# Tuning a minibinder against a Rhodococcus DUF3558 protein

The starting design is a helical, 71-residue minibinder that sits against strands and loops of its target, a DUF3558 domain-containing protein from Rhodococcus. Every structure and outcome here is computed, with nothing measured in a lab.

Target: MKLRRTAHAVTLAAAVAALSACGGGSDDAATSDAVSWDAAEPCTLADDATLAPLLTAGAGEGTATDSPERRACTWGKPEALNTVTITTTSAPEPVDPLRTIDVGGLEGRALAESKYQCILEVTTDAGTLSIETKFGLDATANPDTSCDRSVPLAEHALTQLKWA

Starting binder: GIIDKILAYLDAKAQAYKRRIYYRLKNDPEKTASDILFFTAIAKHEVEEQNPGVDKAELDAQIEELAEDLQ

In silico complex, binder last:
Amino acid sequence: MKLRRTAHAVTLAAAVAALSACGGGSDDAATSDAVSWDAAEPCTLADDATLAPLLTAGAGEGTATDSPERRACTWGKPEALNTVTITTTSAPEPVDPLRTIDVGGLEGRALAESKYQCILEVTTDAGTLSIETKFGLDATANPDTSCDRSVPLAEHALTQLKWA
Amino acid sequence: GIIDKILAYLDAKAQAYKRRIYYRLKNDPEKTASDILFFTAIAKHEVEEQNPGVDKAELDAQIEELAEDLQ
Repeated sequence: MKLRRTAHAVTLAAAVAALSACGGGSDDAATSDAVSWDAAEPCTLADDATLAPLLTAGAGEGTATDSPERRACTWGKPEALNTVTITTTSAPEPVDPLRTIDVGGLEGRALAESKYQCILEVTTDAGTLSIETKFGLDATANPDTSCDRSVPLAEHALTQLKWA
Repeated sequence: GIIDKILAYLDAKAQAYKRRIYYRLKNDPEKTASDILFFTAIAKHEVEEQNPGVDKAELDAQIEELAEDLQ
């Protein structure tokens, strides 16, 4: 766990960079292949397996919404208040998180967390990933640590983007 | 009274949520409107659960007025 976050990857990258001084070197695969936030296609960042635990009213097809500042996709049933929205942006929200959660070795920031909603955010050099889950009003079985439920989707999205 | 306390609670939550929405979605008014409706639905649900004797028609009218003011 601790080694996934820091020193081994940095040390390996530095050693590879030094050995690649001959001009044939590339950055480590994890950083050189990363999809930039503004090139991301958020509707490709989730699949049925990662959506099903969050979308009990049904996932349906994703609906893409783009603006100059972000790219997004939403699944679910808005009329049931049960949706997942994946967003990529250039920068994190300028707010303090309620808490942090490990997401694939990266720092996940829980910006909103209750039995009804999670907003989970992860920032990398390539951009910021935000996952908003609305669990519906019949969320009596959901714990107040609801962002733990969104971690598998966040890890999947980070892997698809090559950010983790 | 109890209704005044309920309205103060809803107003405080709505103002906090509105500020958060503005930072995230300032150029997406459709998403902003949707999130305000979501928050309002949650607040109403919580009030009805905590106050089962509340006049639902009066509460609905007060919440609808509050939701319009948040837009």

The binder's third helix lays F38, I42, H45 and E46 around target Y116. Binder R24, D28, K31 and D35 form salt bridges with target E93, R70, E132 and K134, respectively. Each round swaps binder residues in the baseline, the best design so far.

## Round 1: F38I

F38, on helix 3, nestles among target L81, Y116, Q117 and K134. The prediction flags F38I for a possible large affinity loss, so the baseline stays. No reliable binding geometry emerges. Isoleucine is also hydrophobic, but probably cannot replace the ring's broad, flat surface.

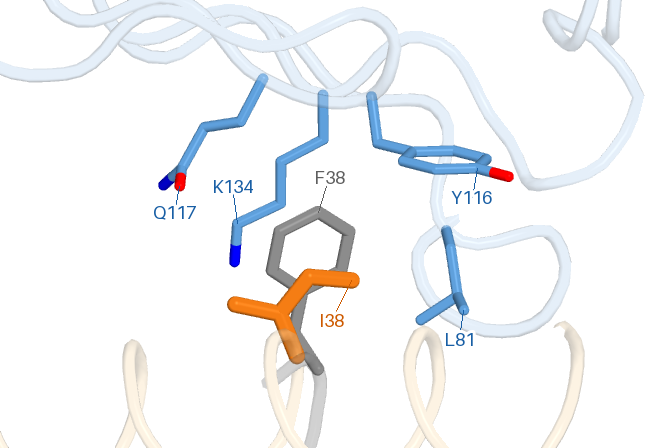
F38I beside target L81, Y116, Q117 and K134, with the old side chain gray, the new one orange and target residues blue. Throughout, dashed lines are the polar contacts of just the one model drawn; only those that persist from model to model count as bonds in the text.

## Round 2: D28E/D35L/F38G

Loop residue D28 pairs with target R70, while D35, a helical turn from F38, pairs with target K134. As modeled, this trio appears to impair binding severely and is dropped. The binder's placement becomes uncertain. Losing the ring and a charge may both matter, but their effects cannot be separated.

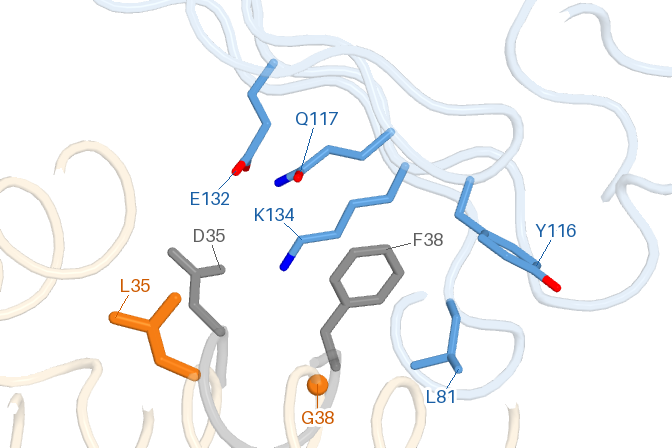
F38G and D35L laid onto the baseline pose, near target L81, Y116, Q117, E132 and K134.

## Round 3: H45V

H45, farther along helix 3, rests against target Y116 and L137. With H45V, the predicted complex seems more loosely bound, so histidine stays. There is no dependable pose to inspect, though valine may be too short to reach these partners.

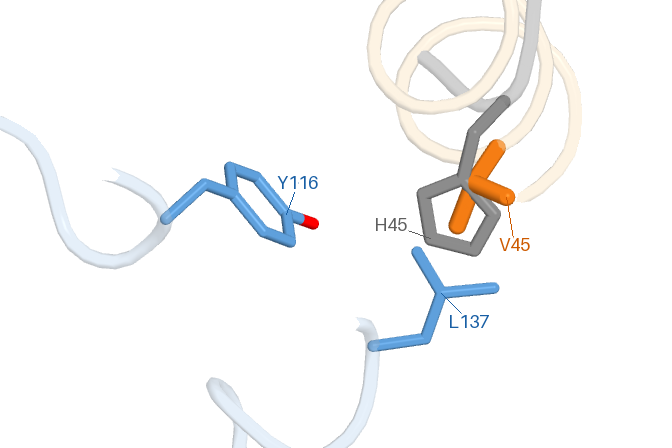
H45V beside target Y116 and L137.

## Round 4: S34Y/D35Y/F38T

On helix 3, S34 grazes target K134, which D35 and F38 also contact. Once these swaps are made, the modeled interaction is badly undermined, and none is kept. The pose is unresolved. The added rings apparently cannot make up for the lost phenylalanine and salt bridge.

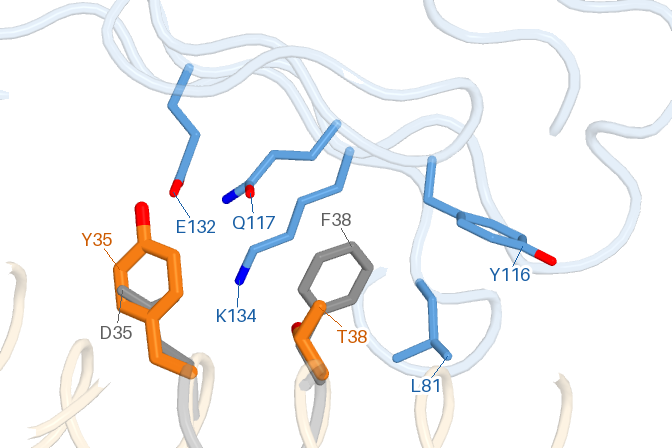
D35Y and F38T laid onto the baseline pose, near target L81, Y116, Q117, E132 and K134.

## Round 5: A41G/I42P/E58K

A41 brushes target L81 and L137, I42 leans on target Y116, and E58, on helix 4, has no lasting partner. Predicted binding under these swaps is greatly impaired, and the baseline holds. No convincing complex forms, plausibly because adjacent glycine and proline destabilize helix 3.

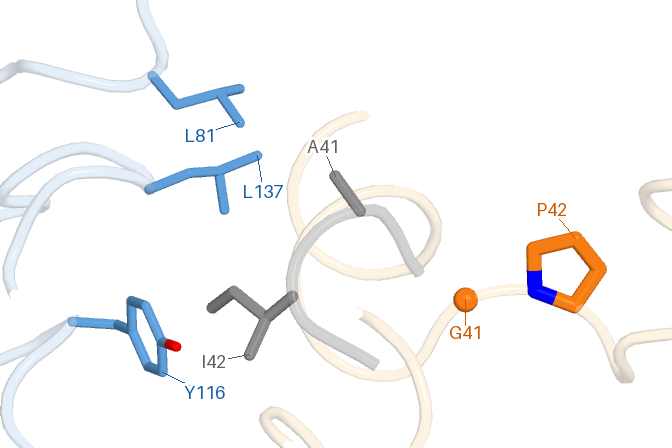
I42P and A41G laid onto the baseline pose, near target L81, Y116 and L137.

## Round 6: N27R/I42Y/E46Q

N27, on helix 2, makes no regular contact. I42 and E46 both touch target Y116, with E46 adding a hydrogen bond. My read on the prediction is probably a large loss in affinity, so the set is discarded. Without a trustworthy pose, crowding around target Y116 is only a guess.

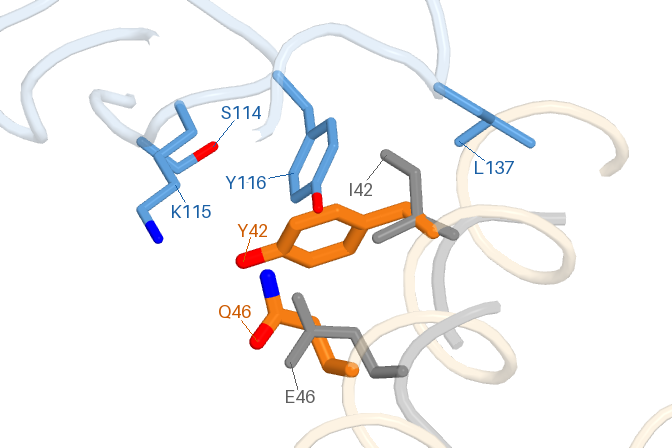
I42Y and E46Q beside target S114, K115, Y116 and L137.

## Round 7: D35S

D35 bridges to target K134 while lying near the similarly charged target E132. The prediction flags D35S for a possible steep affinity loss, and aspartate stays. The variant finds no clear placement. Attraction to the lysine seems to outweigh repulsion from the glutamate.

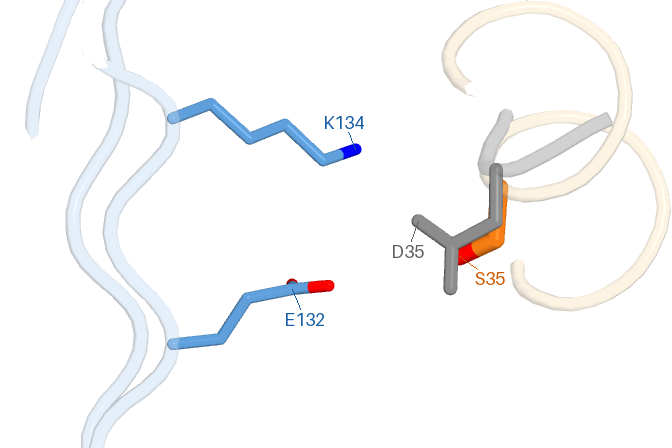
D35S beside target E132 and K134.

## Round 8: H45L

Leucine replaces the histidine lying against target Y116 and L137. As modeled, H45L appears to impair binding and is not kept. Its contacts are uncertain. Since valine also falls short, the site may prefer histidine's flat, polar ring to aliphatic side chains.

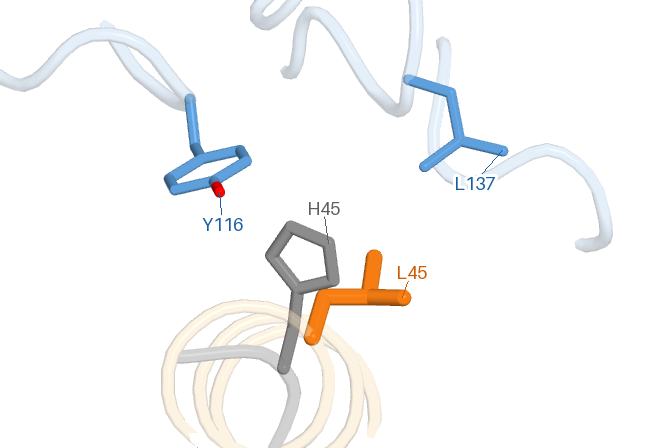
H45L beside target Y116 and L137.

## Round 9: Y17N/N27H/E46W

On helix 2, Y17 skims target Q117 and N27 has no stable partner. On helix 3, E46 hydrogen-bonds to target Y116. With these swaps, the computed complex seems far more loosely bound, so the baseline stands. The pose is doubtful. Tryptophan may be too bulky here, but no swap is isolated.

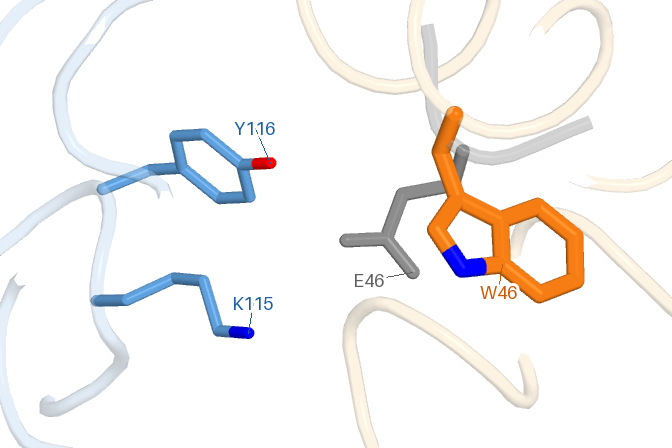
E46W beside target K115 and Y116.

## Round 10: E46D

This swap shortens the acid that touches and hydrogen-bonds to target Y116. Once it is made, the predicted interaction is roughly preserved, and the baseline keeps E46. Aspartate retains both contacts, and H45 gains a hydrogen bond to the same tyrosine. Either acid apparently reaches far enough.

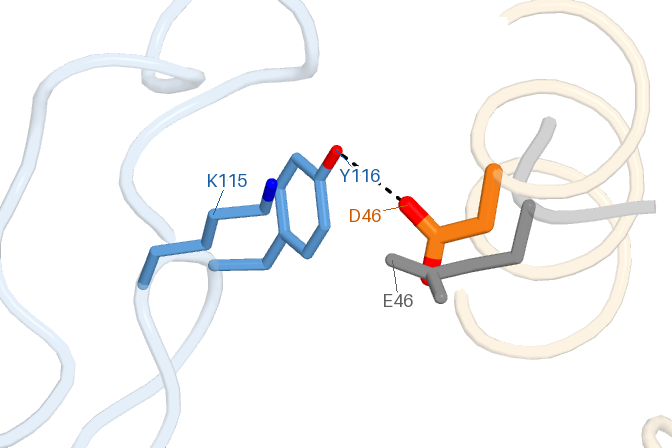
E46D beside target K115 and Y116.

## Round 11: I42Y

I42, which presses against target Y116, now changes alone. Predicted binding under I42Y is impaired, so isoleucine remains. The binder has no well-defined position, and a large ring may overfill the space beside the target tyrosine.

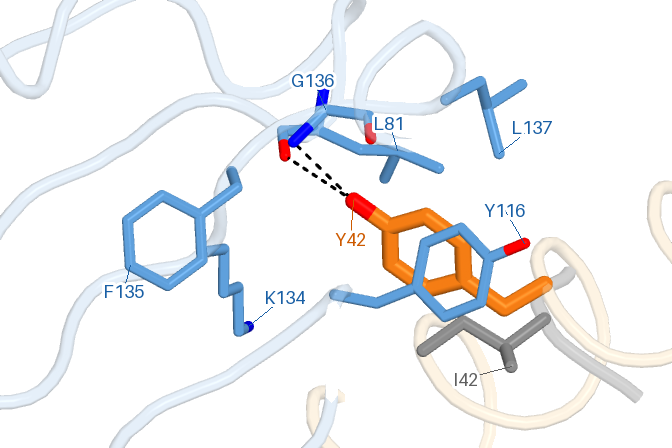
I42Y beside target L81, Y116, K134, F135, G136 and L137.

## Round 12: L25Q

L25 sits on helix 2 without a persistent target contact. My read on the model is probably a gain in affinity, and L25Q joins the baseline. Glutamine finds no steady partner either, so the contacts do not explain the gain.

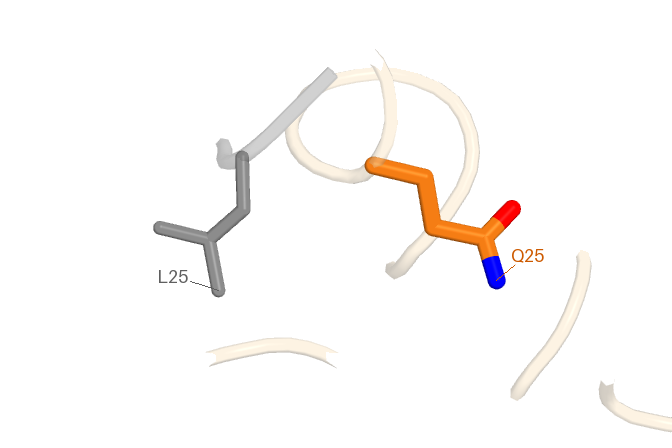
L25Q with the old binder laid onto the new pose and no target residue close enough to draw.

## Round 13: K18F

K18, also on helix 2, does not consistently reach the target. The prediction flags K18F for a possible affinity loss, leaving the baseline unchanged.

F18 makes no lasting contact, but the binder shifts. Y17 meets target A112, and A41 and I42 meet target L81, while F38 leaves target Q117. Disturbing F38 may offset the added packing.

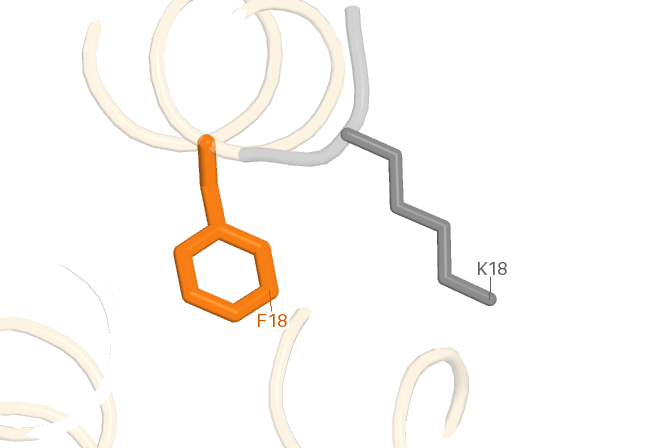
K18F with the old binder laid onto the new pose and no target residue within drawing range.

## Round 14: K18F/V54I/Q62L

K18F returns with swaps at loop residue V54 and helix 4 residue Q62. None of the old residues steadily contacts the target. As modeled, the combination appears to enhance binding greatly, and it becomes the baseline.

F18 just grazes target Y116, while I54 and L62 have no regular partners. In the shifted pose, K13 forms a salt bridge with target D144, and Y17 touches and hydrogen-bonds to target S114. K31 loses both its bridge to target E132 and its unfavorable closeness to target K134. Repositioning may explain the gain. Since K18F alone is unfavorable, at least one companion swap seems necessary.

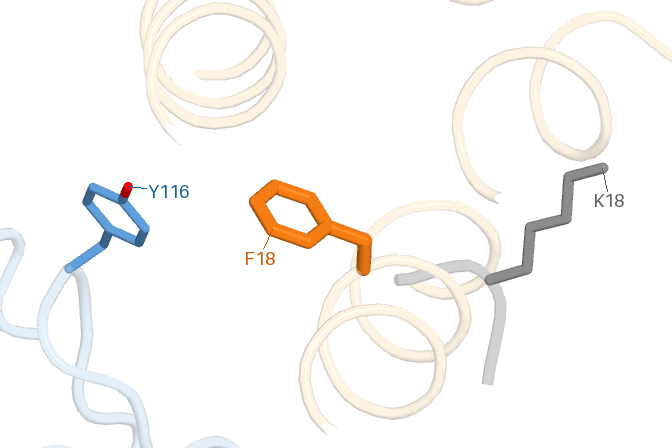
K18F near target Y116, with the old binder laid onto the new pose.

## Round 15: D28G/F38I/E49K

D28 pairs with target R70, F38 still sits among target L81, Y116, Q117 and K134, and E49, on helix 3, pairs with target K115. With these swaps, the predicted complex seems much more loosely bound, and they are dropped. No credible pose remains. F38I is already costly alone in round 1, and K49 may also repel target K115.

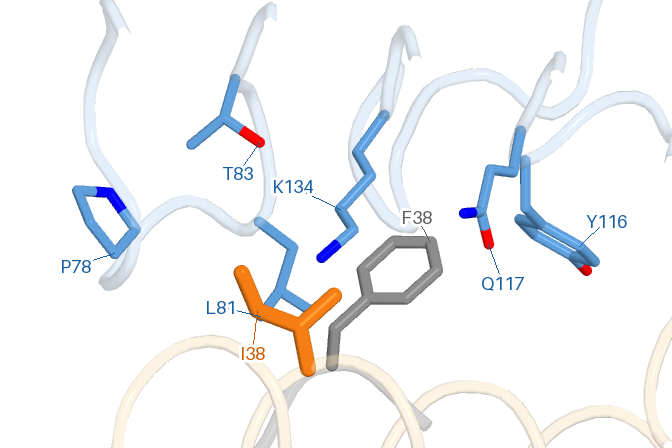
F38I beside target P78, L81, T83, Y116, Q117 and K134.

## Round 16: I42V

Valine trims one carbon from the side chain resting on target Y116. Once I42V is made, the modeled interaction is about preserved, and the baseline keeps I42.

V42 touches target Y116 and L137. Elsewhere, Y17 loses its hydrogen bond to target S114, and R20 leaves target L98. Given the tyrosine result, position 42 seems to suit compact hydrophobic residues.

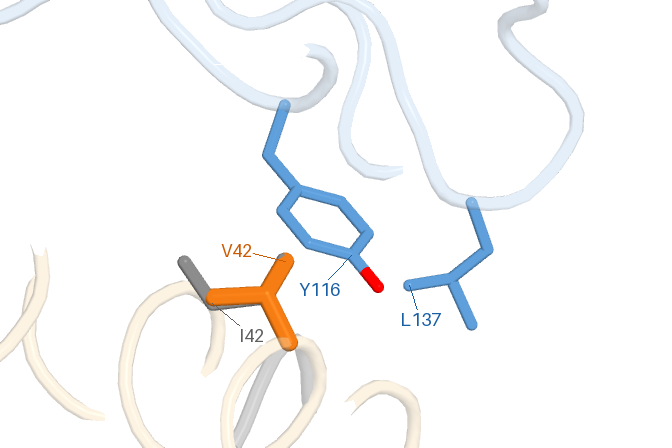
I42V beside target Y116 and L137.

## Round 17: Y17S/E30L/D35Y

Y17 touches and hydrogen-bonds to target S114 and Q117. Loop residue E30 hydrogen-bonds to target S67 and pairs with target R70, while D35 pairs with target K134. Predicted binding under these swaps is sharply impaired, so none carries forward.

In a shifted pose, S17 contacts target A112 and the backbone of target E113, L30 disengages, and Y35 hydrogen-bonds to target Q117. Some new packing appears, but the K13 and D28 salt bridges vanish. Lost charge pairing probably contributes, consistent with D35S.

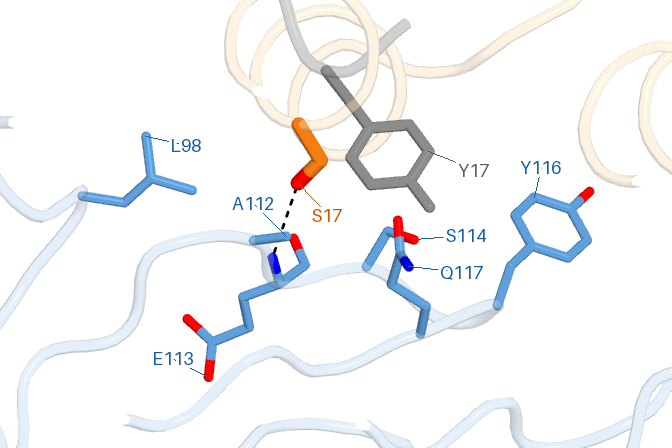
Y17S beside target L98, A112, E113, S114, Y116 and Q117.

## Round 18: I21M/S34Y/H45E

I21, on helix 2, lightly contacts target A112, Q117 and I119, and S34 skims target P78 and K134. H45 lies against target Y116 and L137, hydrogen-bonding to the tyrosine. My read on the prediction is probably no real difference, so the baseline stays.

M21 rests on target A112. Y34 spreads over target P78, L81, T83 and K134, hydrogen-bonding to the threonine. E45 keeps the packing but not the hydrogen bond, while D28 and E30 lose contacts. Gains and losses may cancel.

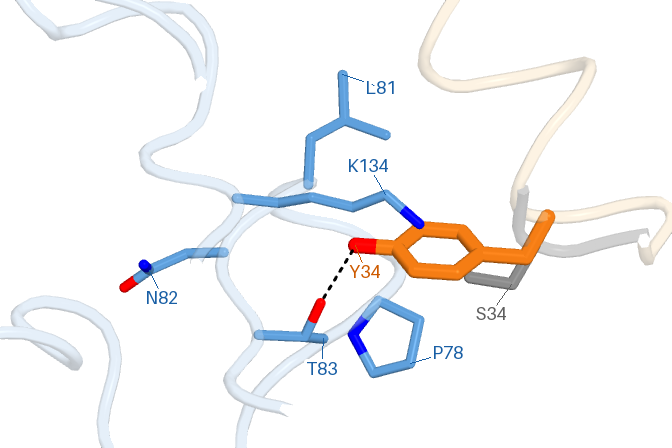
S34Y beside target P78, L81, N82, T83 and K134.

## Round 19: E30S

E30 reaches from its loop to target S67 and R70. The prediction flags E30S as possibly neutral for affinity, and it is not adopted. S30 has no stable contact, and D28 also loses its bridge to target R70, suggesting that this patch contributes little.

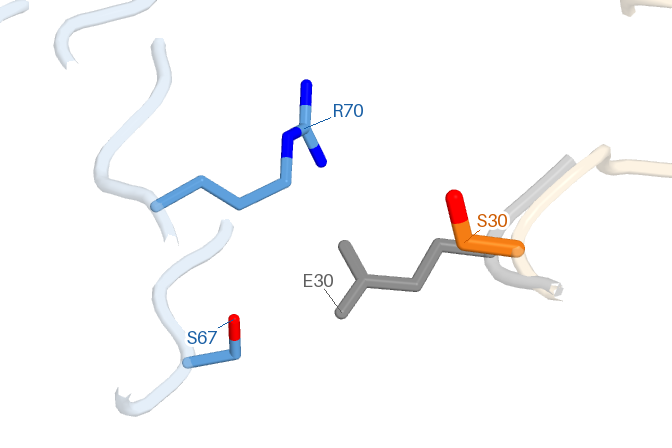
E30S beside target S67 and R70.

## The resulting design

The overall best design comes from round 14 and carries K18F/L25Q/V54I/Q62L. It is predicted to bind far better than the start, with a confidently modeled interface.

Final binder: GIIDKILAYLDAKAQAYFRRIYYRQKNDPEKTASDILFFTAIAKHEVEEQNPGIDKAELDALIEELAEDLQ

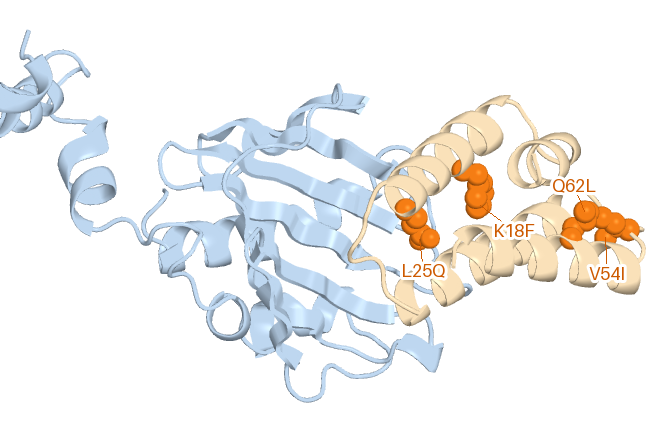
The final complex, with the target pale blue, the binder pale orange and side chains that differ from the start as orange spheres.

## What this target wants

The predictions favor a helix fitted around target Y116, with phenylalanine at binder position 38, compact isoleucine or valine at 42, and histidine over valine or leucine at 45. Either acid serves at 46 in the starting design. They also favor D35 opposite target K134, whereas the salt bridges to target R70 look dispensable.

The favored pose also pairs K13 with target D144, Y17 with target S114 and Q117, R24 with target E93, and E46 and E49 with target K115, though these contacts are not tested individually. The predicted gains come from positions with little direct contact: Q25, and F18, I54 and L62 as a set.

The predictions argue against removing the ring at 38, neutralizing 35, placing tyrosine at 42, or introducing K18F alone. Helix-breaking residues in helix 3 are probably best avoided too.